The target was pseudoazurin from Pseudomonadota.

Target sequence: MVFSPMVVHINPGDSVHFVATDKGHGIAQIDGMLPKGATPIAGADNVDHTIKFTKQGVYGYQCIAHYGMGMVGLIVVGKPVNEAEAKQAMNSAPFFAKNRLEKAFAQLNK

Starting nanobody, numbered sequentially: QVQLQESGGGLVQAGGSLRLSCAASGTFSGFSIVGWYRQAPGKERELVAGINSGYKTHYADSVKSRFTISRDNAKNTVYLQMNSLKPEDTAVYYCAADLEDDPDYLYWGQGTQVTVSS

In silico complex, binder last:
Amino acid sequence: MVFSPMVVHINPGDSVHFVATDKGHGIAQIDGMLPKGATPIAGADNVDHTIKFTKQGVYGYQCIAHYGMGMVGLIVVGKPVNEAEAKQAMNSAPFFAKNRLEKAFAQLNK
Amino acid sequence: QVQLQESGGGLVQAGGSLRLSCAASGTFSGFSIVGWYRQAPGKERELVAGINSGYKTHYADSVKSRFTISRDNAKNTVYLQMNSLKPEDTAVYYCAADLEDDPDYLYWGQGTQVTVSS
């Protein structure tokens, strides 16, 4: 069970539509993986969500129930201005999630 | 396509040992991270042990010092050595992996039953 695609690149002002394909679980912000002043990602379970992103940077998010099994994703809005801080925050992530996030951040480095 | 096949489960008395294997087959680029999860009746699936491509390991506190995870990349196989088994270790054990070159997919085996009798 994964977010697909795991890494999404958008421009400031664009929206992401999250499609709920599994029941019983929502989406949430990974602590520390968002730009300063940005609204944390949140979405109730069992419904689709459309979220607009205005602040530039990297937003790491999780499935609330499946974070420990590595269900994570990144949204990159414009330039990844908070990449160093976001990478630091993944050090407290569960083992499987941390390793998948490392792969996701590697995609940013070009 | 990749398929994961667990083996080595079964019935064992408390204090005994089992060795689980997880073999990958099909179009396979190599394990990036691979681990063992378990699910007891009425409980959520939990991570038991994991190992990454740099051979760093992680264990749940409940199995530390009793279980050892290892990987054999030449055989595309991951092992879980389970020693000093307790009735509380009774569960279905699942292998899960992602691959070096495929970040959008996480693969699961079908599970193998481990039953520890008192």
């Amino acid at each position: 069970m994964v977010f697909s695609p795991m890494v999404v690149h958008i421009n400031p002002g664009d929206s992401v539509h999250f499609v709920a394909t599994d029941k019983g679980h929502g989406i949430a912000q990974i602590d520390g993986m968002l730009p300063k002043g940005a609204t944390p990602i949140a979405g109730a379970d069992n419904v689709d969500h459309t979220i607009k992103f205005t602040k530039q940077g990297v937003y790491g998010y999780q499935c609330i129930a499946h974070y420990g099994m590595g269900m994570v994703g990144l949204i990159v809005v414009g330039k990844p201005v908070n990449e160093a801080e976001a990478k630091q925050a993944m050090n407290s992530a569960p083992f499987f999630a941390k390793n998948r996030l490392e792969k996701a951040f590697a995609q940013l480095n070009k | 396509q990749v398929q994961l096949q667990e083996s080595g489960g079964g019935l064992v008395q408390a204090g005994g040992s089992l060795r689980l294997s997880c073999a990958a087959s099909g179009t396979f680029s190599g394990f990036s991270i691979v681990g063992w999860y378990r699910q007891a009746p009425g409980k959520e699936r939990e991570l038991v042990a994991g190992i990454n491509s740099g051979y760093k390991t992680h264990y749940a506190d409940s199995v530390k010092s009793r279980f050892t995870i290892s990987r054999d990349n030449a055989k595309n196989t991951v092992y879980l050595q389970m020693n000093s088994l307790k009735p509380e270790d009774t569960a279905v054990y699942y292998c899960a992996a992602d691959l070096e070159d495929d970040p959008d997919y996480l693969y699961w085996g079908q599970g193998t039953q481990v039953t520890v009798s008192s």

All structures and binding effects described here were predicted by computer rather than measured.

Trial 1 combined I33V, I51W and L106I. Binder I33 (CDR1) lay against target F95, F96 and N99, I51 (CDR2) grazed target F95, and L106 (CDR3) contacted target F96. The predictions indicated a probable gain in affinity, and this design became the running best. V33 and W51 kept their predecessors' contacts, whereas I106 reached target V2, G70 and R100 as well as F96. Branched isoleucine may have fitted this pocket better, although no edit was isolated.

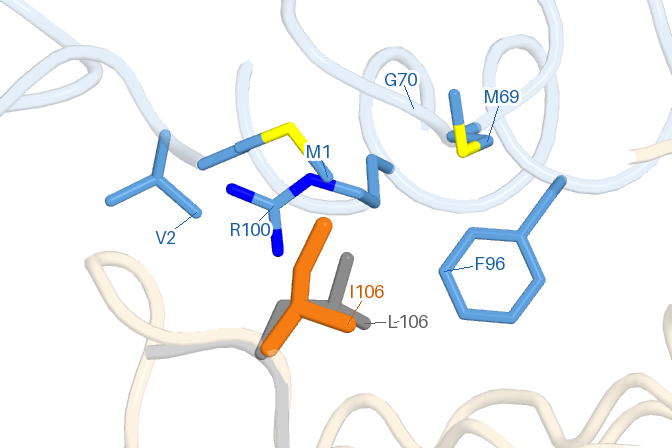
L106I is shown near target V2, G70, F96 and R100, with the old side chain gray, the new one orange and target residues blue. Dashes in these pictures mark polar contacts in a single prediction; the discussion ignores those that don't recur across predictions.

Trial 2 introduced S32E, D98L and D104N. S32 (CDR1) brushed target K103. In CDR3, D98 contacted target F96 and formed salt bridges with R100 and K103, while D104 touched target P5 and hydrogen-bonded to the M6 backbone. Weaker binding was computed. E32 gained a salt bridge to target K103, but L98 retained only contact with R100, and N104 traded the M6 hydrogen bond for one to R100. The new bonds apparently did not offset the losses.

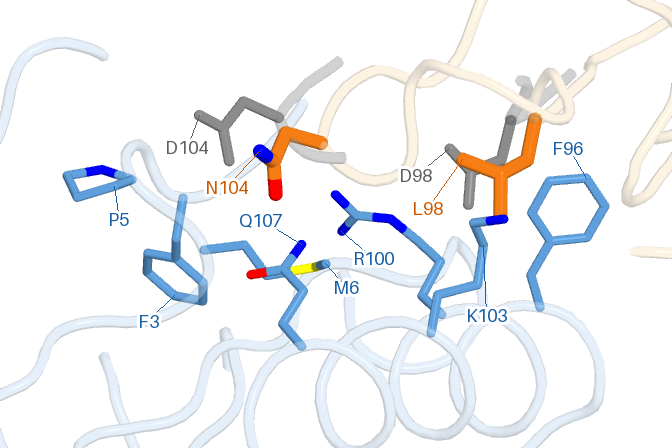
D104N and D98L are shown near target M6, F96, R100 and K103.

Trial 3 tested G50K, N52E and L99V. In CDR2, G50 lightly touched target F95, and N52 contacted F95 and hydrogen-bonded to N99. The backbone of L99 (CDR3) bonded to target K103. The predicted verdict was a large loss. No reliable complex emerged, so crowding of target F95 by the long lysine was only a conjecture.

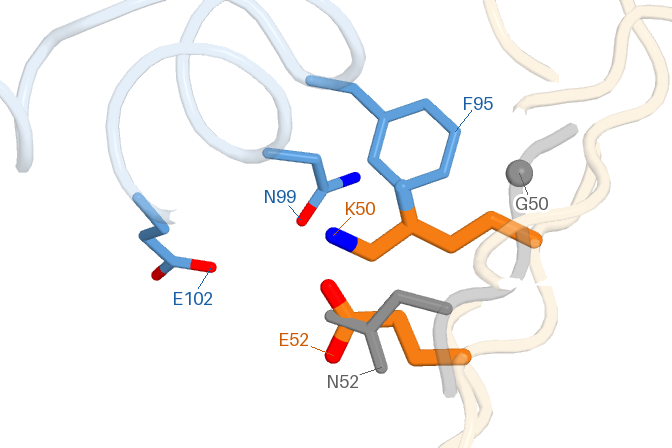
N52E and G50K are shown near target F95 and N99.

Trial 4 paired G50V, beside target F95, with L99F, at the backbone link to target K103. The expected effect on affinity was strongly detrimental, and the binder could not be placed with confidence. Position 50 may have lacked room even for valine, though position 99 had also changed again.

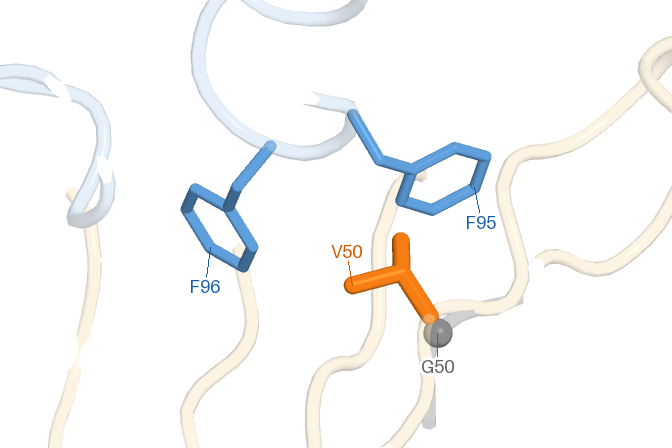
G50V is shown near target F95 and F96, with the variant laid onto the earlier design's pose.

Trial 5 made V34W and I106W. V34 (CDR1) skimmed target F96, and I106 sat among target V2, G70, F96 and R100. Modelled engagement of the target waned sharply. No dependable pose was found, and either tryptophan could have been too bulky.

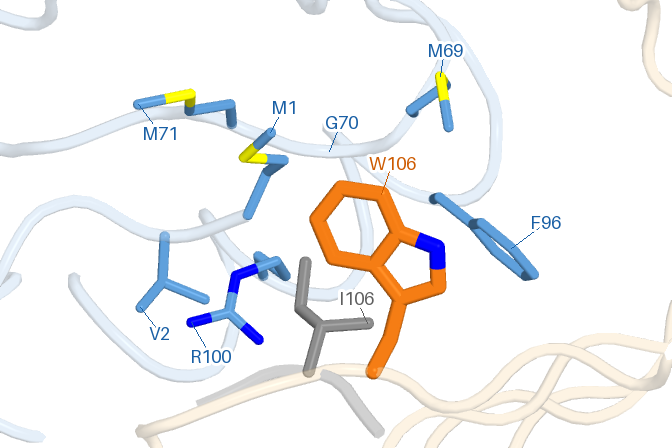
I106W is shown near target V2, G70, F96 and R100.

Trial 6 combined D104P, at the hydrogen bond to target M6, with I106M, in the pocket by target V2 and F96. With these in place, the binder was predicted to fall far short of the running best, and its position was uncertain. Proline could not supply the aspartate's polar group, and flexible methionine may have fitted less snugly than isoleucine.

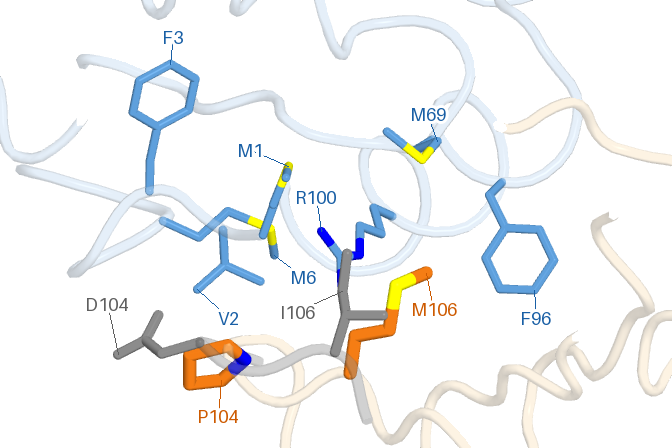
I106M and D104P are shown near target V2, M6, F96 and R100.

Trial 7 introduced D98S and I106Q, replacing the partner of target R100 and K103 and the residue beside target V2 and G70. The predictions pointed to a large drop in affinity, with no trustworthy pose. Two polar, uncharged side chains were plausibly poor neighbours for the target's F96 ring.

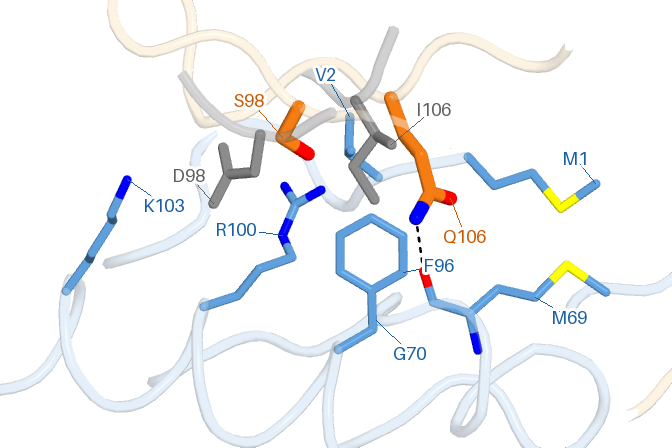
I106Q and D98S are shown near target V2, F96, R100 and K103.

Trial 8 tested S32I, G50D and A96V. S32 and G50 made marginal contact with target K103 and F95, respectively, and A96 (CDR3) rested against target F96. Much weaker binding was computed, without a well-defined complex. All three edits enlarged small residues and may have crowded the target helix.

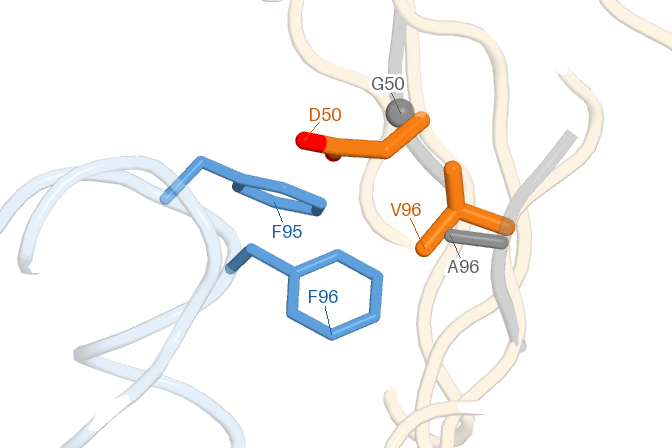
A96V and G50D are shown near target F95 and F96, with the variant superimposed on the earlier design's pose.

Trial 9 paired W51F, at the fringe of target F95, with D98Q, at the salt bridges to target R100 and K103. The computed verdict was a heavy loss, and no pose was convincing. Glutamine may have given up the charge without offering a good nonpolar surface in exchange.

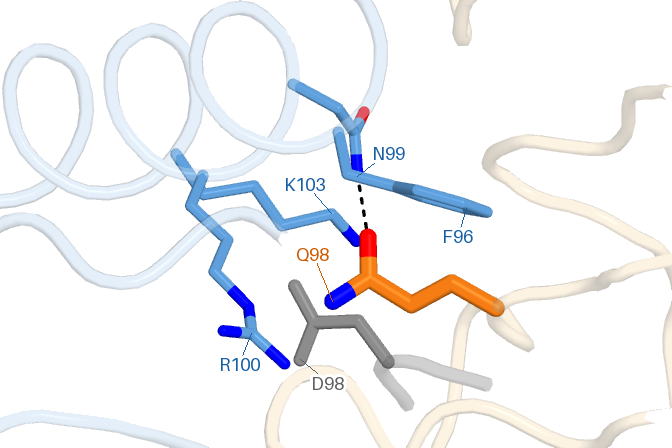
D98Q is shown near target F96, R100 and K103.

Trial 10 made H58L, A97D and D104E. H58 (CDR2) lay against target F95, A97 (CDR3) grazed target F96, and D104 bonded to the target's M6 backbone. The predicted effect on affinity was severely detrimental. Without a reliable complex the cause was unresolved, although burying a charge at position 97 could have been costly.

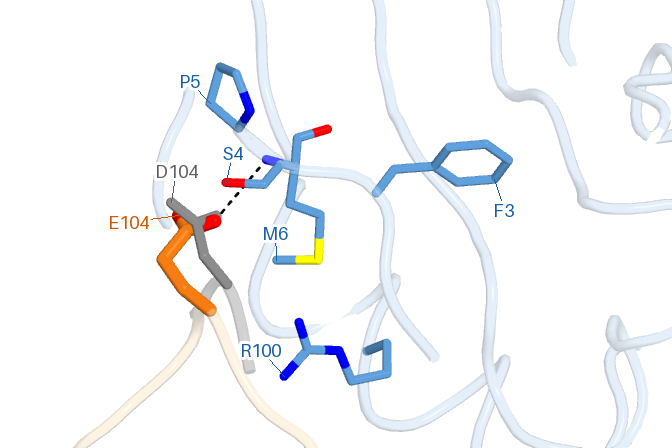
D104E is shown near target P5, M6 and R100.

Trial 11 combined G35D and P103M. G35 (CDR1) was only just in contact with target F96, and the backbone of P103 (CDR3) bonded to target R100. Predicted engagement of the target waned. M103 preserved that bond, while D35 pressed against target F96. Despite new hydrogen bonds to target N99, binder framework residues Y37 and R45 lost contact with target F96 and M69, respectively. A carboxylate beside the aromatic ring may have displaced the binder.

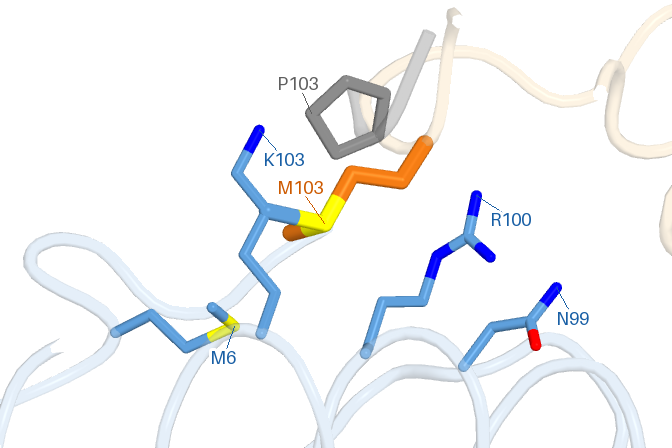
P103M is shown near target M6, R100 and K103, with the old binder laid onto the new pose.

Trial 12 introduced H58P, against target F95, and D98V, against target F96, R100 and K103. The modelled variant underperformed the running best by a wide margin and had no credible pose. Proline may have distorted the strand at position 58, but its effect could not be separated from the valine's.

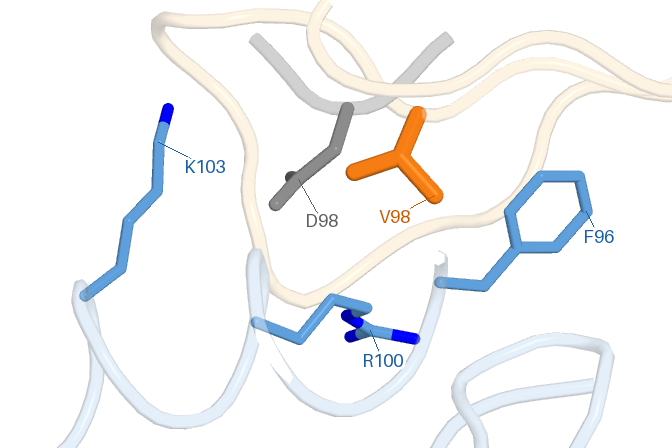
D98V is shown near target F96, R100 and K103.

Trial 13 paired the same D98V edit with Y105I. Y105 (CDR3) brushed target V2 and R100. The predictions suggested a loss in affinity. I105 remained peripheral, and V98 contacted target F96 and R100 without salt bridges. Hydrogen bonds from binder L99 to target K103 and from binder D104 to target M6 also disappeared, suggesting a shifted loop.

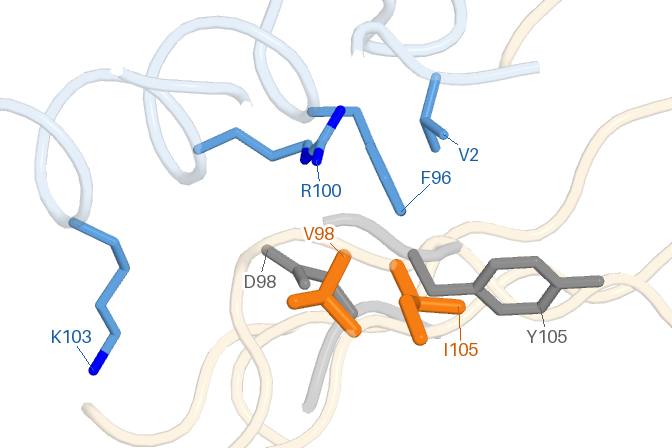
D98V and Y105I are shown near target V2, F96, R100 and K103.

Trial 14 combined D98V with W51I, which restored the starting residue at the edge of target F95. Tighter binding was computed, and this design became the running best. V98 again lay against target F96 and R100. The hydrogen bonding to target N99 passed from binder N52 to S32, and framework L47 reached target F96, although L99 lost its bond to target K103. The salt bridges at position 98 thus appeared dispensable in this setting, perhaps because the binder had reseated. Valine's value seemed to depend on the accompanying edit.

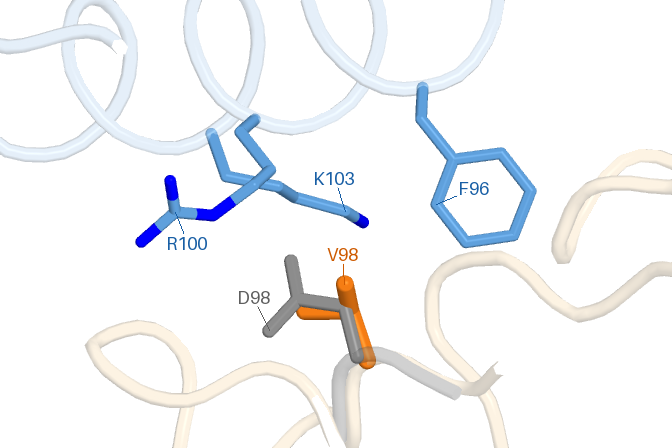
D98V is shown beside target F96, R100 and K103.

Trial 15 tested G50M and H58V, both at residues bordering target F95. The predicted verdict was a large loss, with no dependable placement. Even a flexible, nonpolar side chain may have been too much for position 50, though removing the histidine could also have contributed.

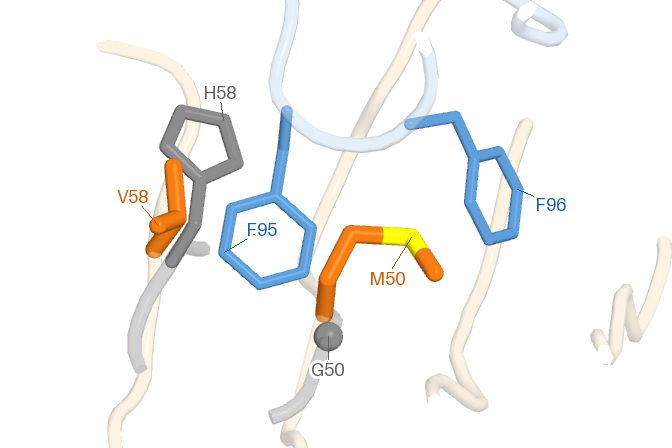
G50M and H58V are shown near target F95 and F96.

Trial 16 made G50D, next to target F95, and V98Y, next to target F96 and R100. The expected effect on affinity was strongly unfavourable, and the pose was unresolved. Tyrosine may have overfilled its site, but every replacement of G50 had also come with a large predicted loss.

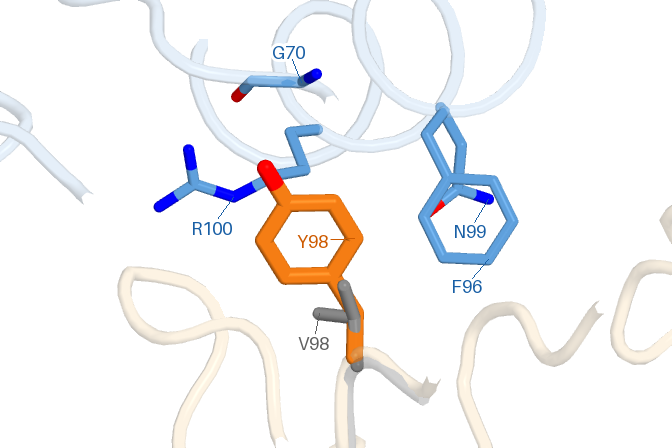
V98Y is shown near target F96 and R100, with the variant laid onto the earlier design's pose.

Trial 17 introduced P103I and D104E. P103 bonded through its backbone to target R100, while D104 by now only skimmed target V2, F3, M6 and R100. Modelled engagement of the target intensified, and this design became the running best. I103 kept the backbone bond and added contacts with target M6, K103 and A104. E104 lay against target P5 and M6 and restored the hydrogen bond to the M6 backbone. Added nonpolar surface and the glutamate's longer reach probably both helped, although the edits were not separated.

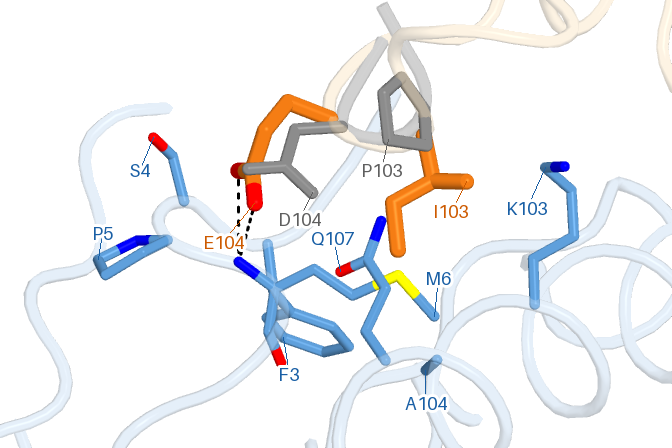
D104E and P103I are shown near target P5, M6, K103 and A104.

Trial 18 combined S32M and I106K. S32 hydrogen-bonded to target N99, and I106 contacted target V2, G70 and R100. With these edits, the binder was predicted to trail the running best substantially. M32 touched target N99, R100 and K103 but made no hydrogen bonds. K106 contacted target F96 and bonded to the M69 backbone, giving up the isoleucine's contacts, and binder R45 lost target M69. A positive charge probably suited this largely nonpolar pocket beside target R100 poorly.

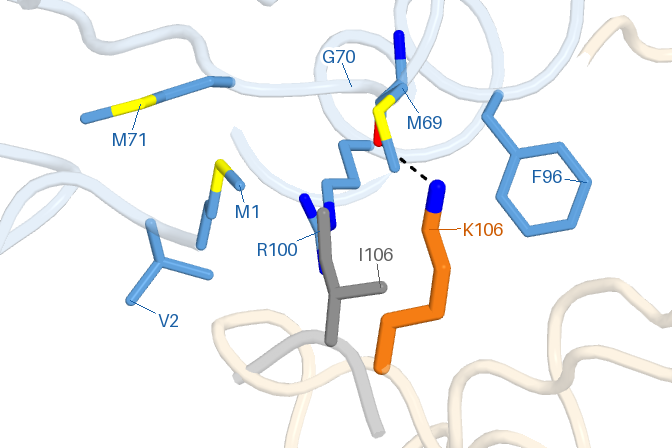
I106K is shown near target V2, M69, F96 and R100.

Trial 19 paired Y55G and K56I in CDR2. Y55 had no persistent target contact, and K56 grazed target F95. The predictions indicated no real difference, and the running best was retained. G55 and I56 remained just as peripheral, which likely explained the tolerance.

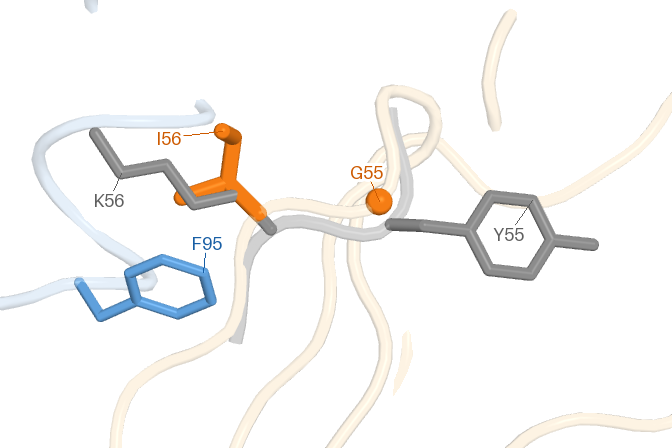
K56I and Y55G are shown near target F95.

The best design overall came from trial 17 and carried I33V, D98V, P103I, D104E and L106I. It was predicted to bind far better than the starting nanobody, with moderate confidence in the modelled interface.

Final sequence: QVQLQESGGGLVQAGGSLRLSCAASGTFSGFSVVGWYRQAPGKERELVAGINSGYKTHYADSVKSRFTISRDNAKNTVYLQMNSLKPEDTAVYYCAAVLEDDIEYIYWGQGTQVTVSS

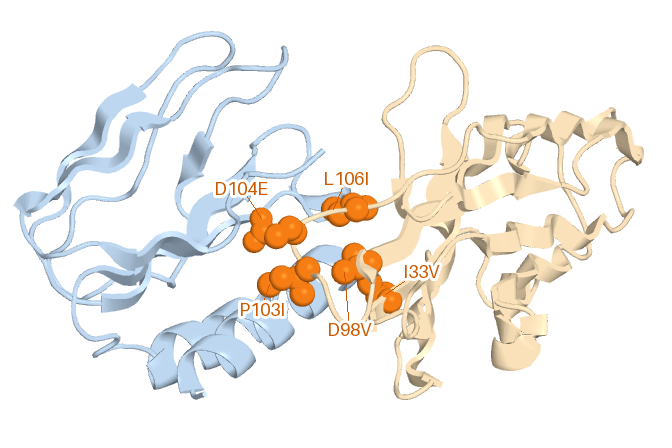
The final complex is shown with the target pale blue, the binder pale orange and side chains that differ from the start as orange spheres.

The predictions favored a binder that covered the target's helical F95, F96 and M69 with a largely nonpolar surface, supplied by V33, Y37, R45, L47, H58, A96 and W108. In CDR3 they favored compact, branched side chains: V98 against target F96 and R100, I103 against target M6, K103 and A104, and I106 against target V2, G70 and R100. Polar anchors completed the interface, linking binder S32 to target N99, Y37 to the target's G68 backbone, E100 to target K103 and E104 to the target's M6 backbone.

The predictions disfavored any side chain tried at binder position 50, added charge beside target F95 and F96, replacement of H58, and aromatic, long or polar substitutes for I106, while positions 55 and 56 tolerated change. Because every trial combined edits, these preferences remained inferences.